The target is a cupredoxin from Polyporaceae.

Target sequence: MLGMRVAAAFSTLASAAVAIAQSNTIINVGEISGEPTFWFDPPHVKVTEVNSTVTFVFRKPGNHTVAQSSYAKPCEPLDGGFNSGFFFVDSSSGTGTWNLTITDVNTPIWFYCAQQISEVHCELGMVGVINPPATGDAFDQFVYRANAATTVVYPSTALTGIGAFATAAVGPQ

Starting antibody Fv, numbered sequentially along each chain: VH: QVQLQETGGGLVQPGASMKLSCKASGFSLSNVFIYWVRQRPGQGLEWVAWIYYYSNSMDYNDKVKGRATITRDTSSNTAYLQMSSLTSEDTAVYYCARIHRSKLYWGQGTTVTVSS VL: DIVLTQTPLTLPVSPGQRATISCRASQSLDEDGDNYLQWYQQKPGQPPKLLVYWADKLKSGVPARFSGSGSGTDFTLTIHPVEPEDFATYFCQQVFTPHLTFGGGTKLEIK

A model of the two together, with the target as the first chain:
């Protein structure tokens, strides 16, 4: 820390970047560019700092979940994975949010909507990823597998997953 | 019921362009991978192009990259394949297909013949 | 792209006999125990008809004389007993990636 004080020359070197580069990233659920549909917008995001958050926003009419999957099985729950539960939004409800804190930034976190009551959202490509692999088509492969899936599974609600955890949802009031 | 209907085939001269159409009914093109797959006479099948609207993703077989364009029109629920600089190696039956639950659903195909 | 190599190119068999067709992939098609390989039958002037999906799953309505097996890079379609309506071209196809690739085909012929 002496070098930090001397770094009015030196500790400007280290001070800003070390402790607090956490971020918050928004993913809108059930819309694309403000239009209701079966999608996450954006469907993939990068998060570089541990304890950064991804906030899922439910504001368009619909009924959706955020559930963790494996890459291999996009429409099936990852054992020990998270699931937000259903967020129902209609014309009388406000915006709901679900905050996911990222604890492993080095492993991709794959997720899907488990809704299948009127439409099978996962088979329609309603999937996403936090920190996709560096290969340029990994997300396209994931969507492709979701589109090809024959089984969609709704897991029990769980706040803790693999590489992330959530607090209780703030639903539409 | 899911149906795919290809049109736009026919006889074309080498160096010309073509535009094939694939009309879908019973589902929206927006939420599925749509493929163009071709079969040359007496040969196997090969993918030509695919499109997925919501991620704005598309790709092309290297044999057609640079001279092929896959597009769609949501209002008519129709996908298109445009190809330029046609050669005799592009002579084939062209199928439109979608994948659903690990199965490809095929149209009847449209035949393109490139001859001088 | 994943290359699929089928053998043989032509398979003469008599009705009532066993036909065995092989497909080898240039990389593993296995993910978590699921093998992303399909088998199709094609008759002249018709689009391909799915027989087997995920290496060994028989499509509903396909006769039990058809079966698929294999894993990883090596896959087999078996027809036993061969019936007169089975003389056609058979090909494998991978669904592991969106760059769908197909085997070159095996023509099943009488005798």

All structures and binding outcomes here are computed predictions, with no affinity measurements behind them.

## Step 1: VH N31->Y + VH S55->L

In CDR-H1, VH N31 rests on target L124 and hydrogen-bonds to its backbone. In CDR-H2, VH S55 only grazes target W39, F139 and D140.

Predicted binding is stronger, and the pair becomes the running best. VH Y31 gives up that hydrogen bond but lies against target F38, W39 and L124, while VH L55 reaches target F139 and V143. Covering more nonpolar surface probably outweighs the lost contacts, including those of VH Y54 with target T37.

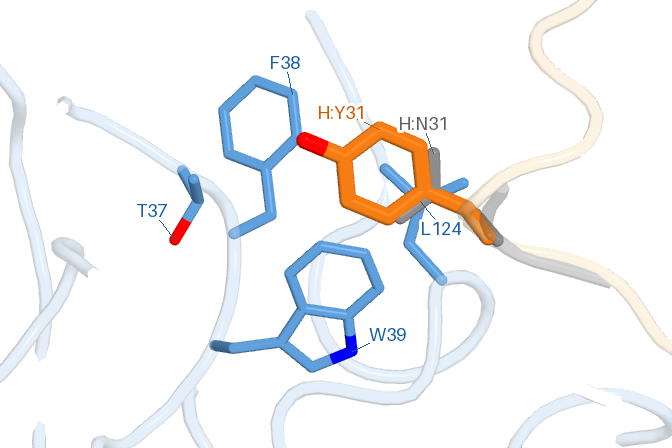
VH N31->Y near target T37, F38, W39 and L124, with the old side chain gray, the new one orange and the target blue. Only one of the repeated predictions is pictured each time, with dashes for its possible hydrogen bonds; the description keeps to bonds found in a majority of the models.

## Step 2: VH Y52->F + VH Y54->Q

Both tyrosines sit in CDR-H2. VH Y52 contacts target V143 and hydrogen-bonds to target W39 and the L124 backbone. VH Y54 leans on target I32 and W39.

The modelled interaction gets stronger, so both substitutions carry forward. VH F52 loses the hydrogen bonds but packs against target W39 and V143. VH Q54 keeps only target W39, which VH L55 now also touches. A snugger nonpolar fit around this tryptophan may explain the gain.

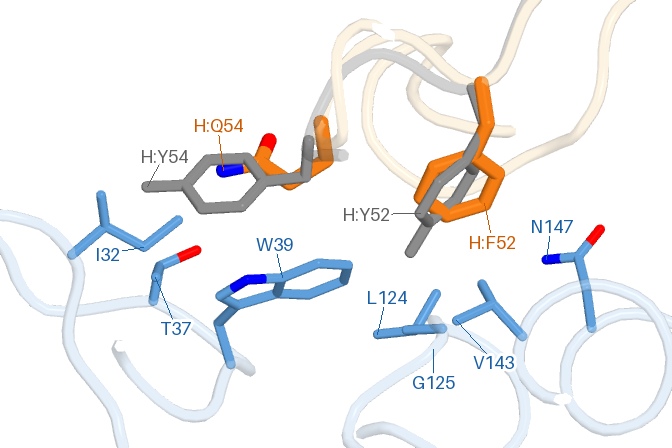
VH Y52->F + VH Y54->Q with target I32, W39, L124 and V143.

## Step 3: VH V32->H + VH I99->L

VH V32 in CDR-H1 hardly reaches target N147. VH I99 in CDR-H3 lies against Y144 and A148 on a target helix.

This pair is predicted to be helpful and joins the running best. VH H32 only brushes target L124 and N147, and VH L99 retains Y144 without A148. The contacts do not explain the improvement.

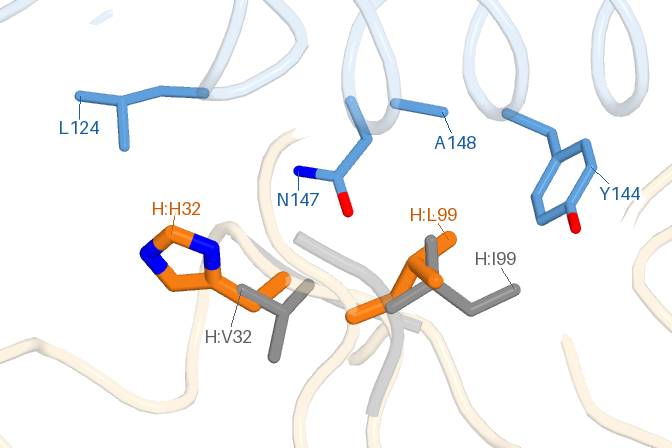
VH I99->L + VH V32->H with target L124, Y144, N147 and A148.

## Step 4: VL T97->H + VL P98->T

In CDR-L3, the VL T97 backbone hydrogen-bonds to target Y144, and VL P98 rests against the same residue.

Predicted binding is about the same, and the running best stands. Both new side chains touch target Q141, and VL T98 adds a backbone hydrogen bond to it while still contacting Y144. The hydrogen bond from position 97 disappears, as do two VL contacts with target R145, so gains and losses may cancel.

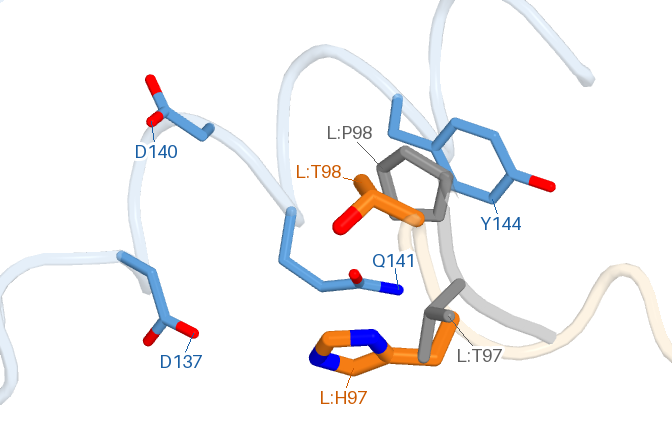
VL P98->T + VL T97->H with target D140, Q141 and Y144.

## Step 5: VH L55->Y + VH S102->Q

VH L55 sits against target W39, F139 and V143. VH S102 in CDR-H3 makes only glancing contact with target A148.

The pair is computed to be unfavorable and is dropped. VH Y55 keeps the leucine's partners, adds target P43 and G125, and hydrogen-bonds to the target backbone at G125 and V127. VH Q102 settles on target A148. The extra contacts do not account for the result, though burying larger polar groups could carry a cost.

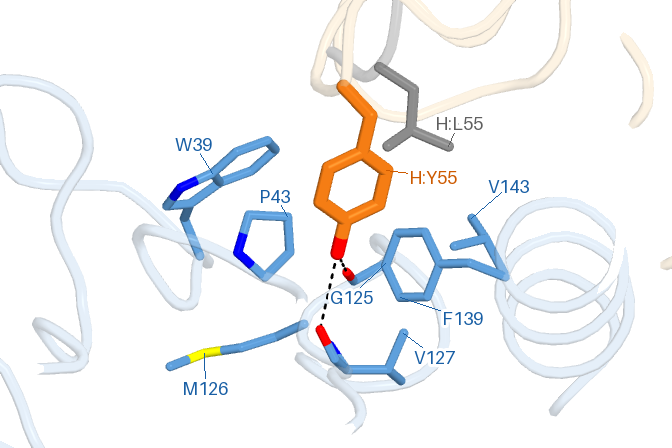
VH L55->Y with target W39, P43, G125, V127, F139 and V143.

## Step 6: VH Y31->N + VH L55->W

VH Y31, which covers target F38, W39 and L124, returns to asparagine. VH L55 is replaced at its site against target W39, F139 and V143.

Predicted binding is much weaker, and neither substitution is kept. VH N31 loses both aromatic partners. VH W55 keeps the leucine's contacts and adds target P43, but its rigid double ring may be too bulky here. This step alone cannot separate the two effects.

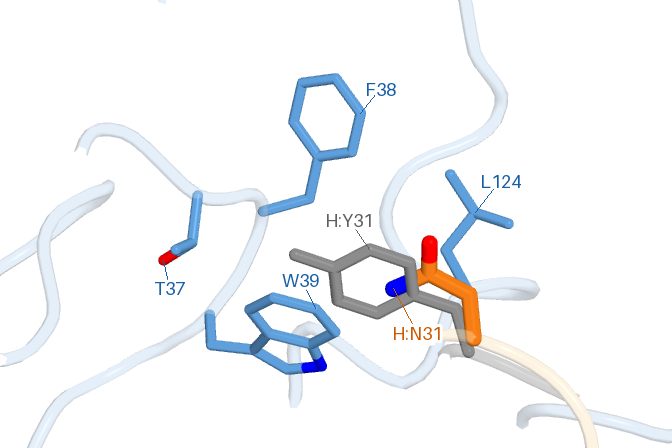
VH Y31->N with target T37, F38, W39 and L124.

## Step 7: VH L55->I + VL T97->L

VH L55, in contact with target W39, F139 and V143, becomes its isomer. VL T97 binds target Y144 through its backbone.

The modelled interaction gets weaker, leaving the running best in place. VL L97 preserves the backbone bond. VH I55 touches target W39 and D140 but loses F139 and V143, and VH Y31 slips off target W39. Branching closer to the backbone may keep isoleucine from fitting as leucine does.

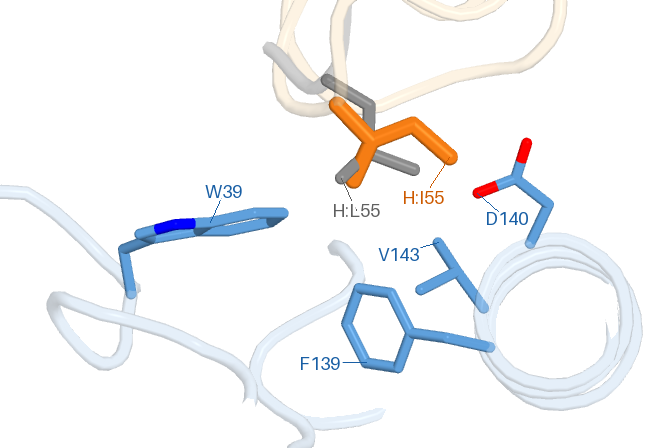
VH L55->I with target W39, F139, D140 and V143.

## Step 8: VL D32->M + VL W54->H

VL D32 in CDR-L1 forms a salt bridge with K73 on a target loop. VL W54 in CDR-L2 just skims target A148 and T150.

The pair is predicted to be harmless but brings no gain, so it is not adopted. VL M32 lies along target A72 and K73, and VL H54 remains peripheral. Nonpolar contact may compensate for the salt bridge, especially as VL D34 also pairs with that lysine.

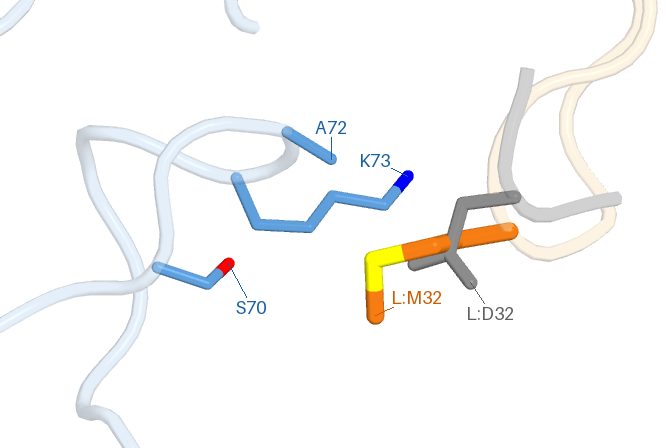
VL D32->M with target S70, A72 and K73.

## Step 9: VH F33->A + VL F96->Q

VH F33 in CDR-H1 lies across target V143, Y144 and N147, with a backbone hydrogen bond to N147. The backbone of VL F96 in CDR-L3 bonds to target Q141 and R145.

Predicted binding is far weaker, and the running best is unchanged. Both new residues are nearly out of contact, and VH Y31 and VH F52 lose target W39. Removing the rings probably undermines the fit along this target helix, though their shares are unknown.

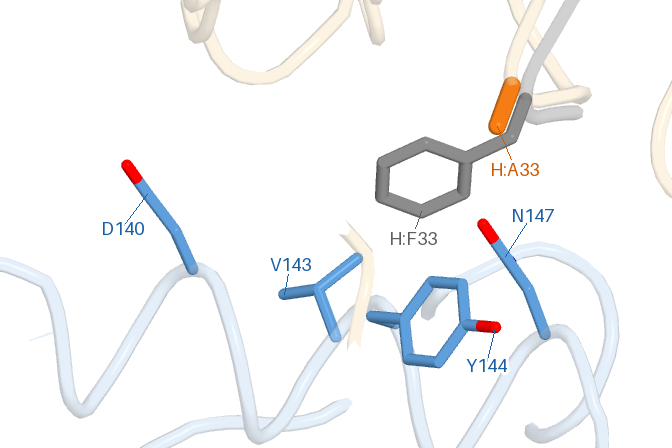
VH F33->A with target D140, V143, Y144 and N147.

## Step 10: VH F52->I + VH R101->Y

VH F52 contacts target W39 and V143. VH R101 in CDR-H3 forms a salt bridge with target E123 and touches T150.

This combination is computed to be strongly unfavorable and is discarded. VH I52 makes no lasting contact. VH Y101 hydrogen-bonds to target E123 and, backbone to backbone, to N147, but lacks the positive charge. The lost aromatic packing, the lost salt bridge or both could be responsible.

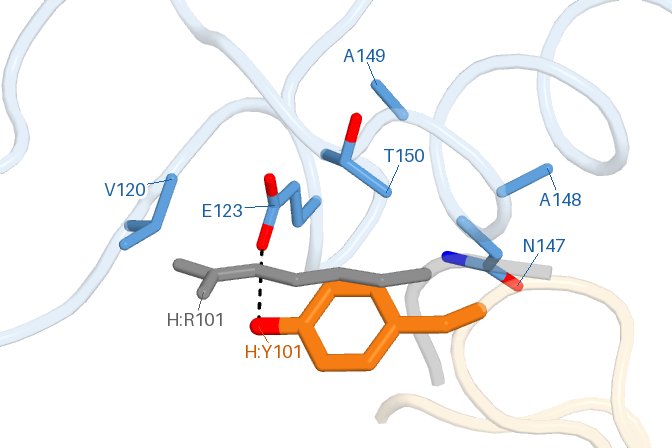
VH R101->Y with target E123, N147, A148 and T150.

## Step 11: VH Y31->N + VL Y36->W

VH Y31 again gives up its place against target F38, W39 and L124. VL Y36 in CDR-L1 rests on target R145.

The modelled interaction changes little, and the running best stays. VH N31 regains its hydrogen bond to the target L124 backbone. VL W36 spans target R145 and A148, while VL F96 loses its backbone bonds. Unless VL W36 masks a loss, asparagine is tolerated at VH 31. That points toward VH L55 as the gain in step 1 and VH W55 as the liability in step 6.

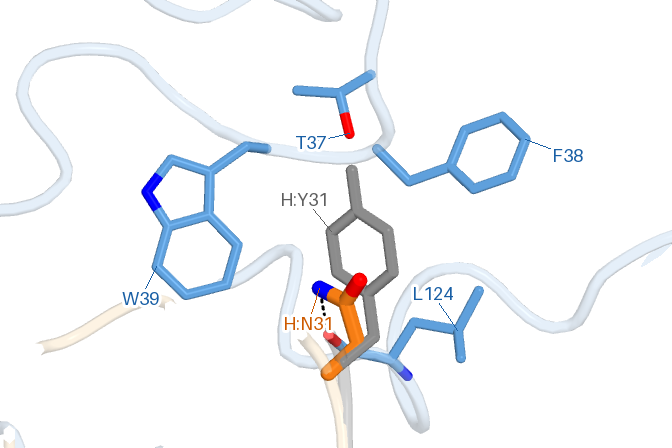
VH Y31->N with target T37, F38, W39 and L124.

## Step 12: VH L55->I + VL D32->V

Here VH L55, against target W39, F139 and V143, changes together with VL D32, a salt-bridge partner of target K73.

The pair is predicted to be harmful and is set aside. VH I55 holds target W39 and F139 but again misses V143, and VH Y31 again leaves W39. VL V32 touches target K73 without pairing with its charge. Since step 8 tolerated losing that aspartate, isoleucine is the likelier cause.

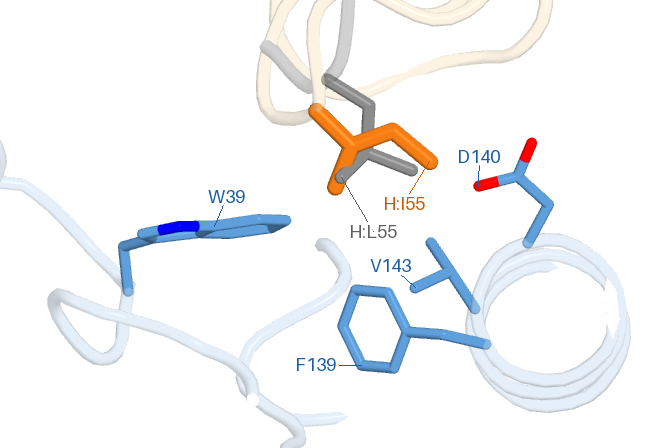
VH L55->I with target W39, F139, D140 and V143.

## Step 13: VH Q54->E + VL Y36->I

VH Q54 lies against target W39, and VL Y36 against target R145.

Predicted binding becomes much weaker, so neither is retained. VH E54 still touches target W39 but puts a negative charge beside a largely nonpolar patch. VL I36 has no stable partner, and VL F96 loses its bond to target R145. A ring at VL 36 may be needed to support the arginine, but either substitution could be costly.

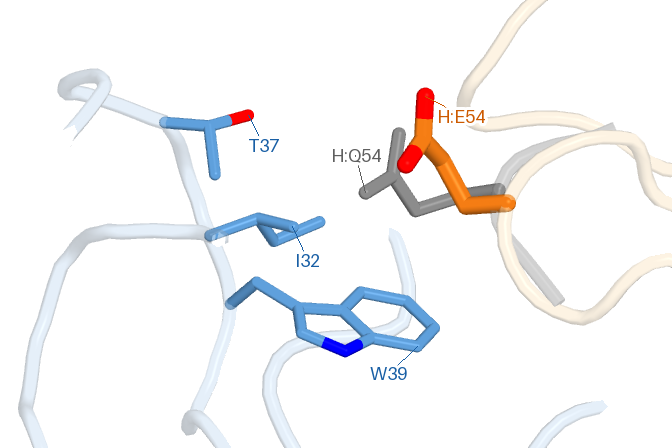
VH Q54->E with target I32, T37 and W39.

## Step 14: VH L55->G + VL D34->F

VH L55 covers target W39, F139 and V143. VL D34 in CDR-L1 forms a salt bridge with target K73.

The modelled interaction gets far weaker, and the running best holds. VH G55 merely grazes target P43, VL F34 finds no steady contact, and VH F52 loses target W39. Uncovering the nonpolar patch and breaking the salt bridge probably both contribute.

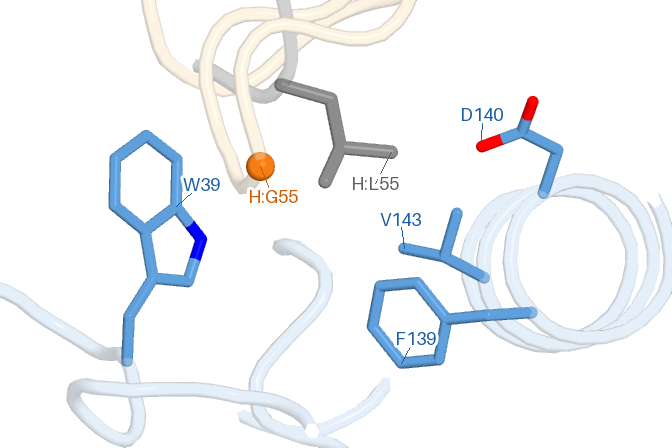
VH L55->G with target W39, F139, D140 and V143.

## The final design

The best design comes from step 3 and carries VH N31->Y + V32->H + Y52->F + Y54->Q + S55->L + I99->L, with VL unchanged. Its predicted binding is far stronger than that of the start, and its interface is modelled with confidence.

Final sequence: VH: QVQLQETGGGLVQPGASMKLSCKASGFSLSYHFIYWVRQRPGQGLEWVAWIFYQLNSMDYNDKVKGRATITRDTSSNTAYLQMSSLTSEDTAVYYCARLHRSKLYWGQGTTVTVSS VL: DIVLTQTPLTLPVSPGQRATISCRASQSLDEDGDNYLQWYQQKPGQPPKLLVYWADKLKSGVPARFSGSGSGTDFTLTIHPVEPEDFATYFCQQVFTPHLTFGGGTKLEIK

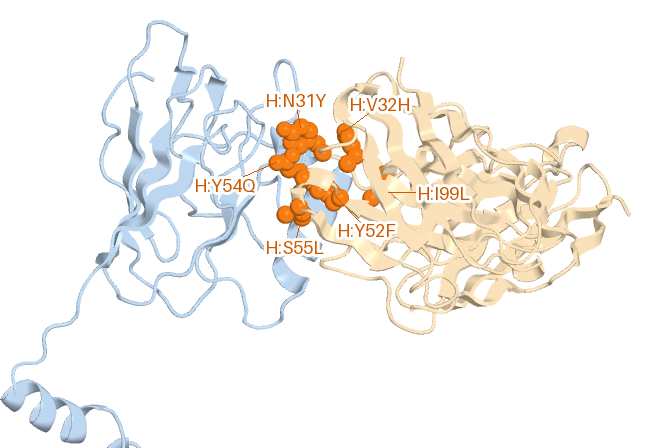
The final complex, with the target pale blue, the binder pale orange and the side chains that differ from the start as orange spheres.

## What the predictions favor

The predictions favor close nonpolar coverage of target W39, F139 and V143, with phenylalanine at VH 52 and leucine at VH 55. Every pair that replaced this leucine, whether with isoleucine, tyrosine, tryptophan or glycine, weakened predicted binding. Along target V143, Y144 and N147, they favor a ring at VH 33, with VH L99 and the CDR-L3 backbone also engaging Y144 and VL F96 left in place.

Around this core, the favored design pairs VH R101 with target E123, VL D34 with target K73 and VL E31 with target R145, which also meets an aromatic residue at VL 36. VH 31 and VL 32, 54, 97 and 98 appear more permissive.

Because substitutions came in pairs, these individual preferences are inferences. The predictions argue against shrinking the interface aromatics, placing an acid at VH 54, removing the charge at VH 101 or VL 34, and adding bulk at VH 55 simply to gain contacts.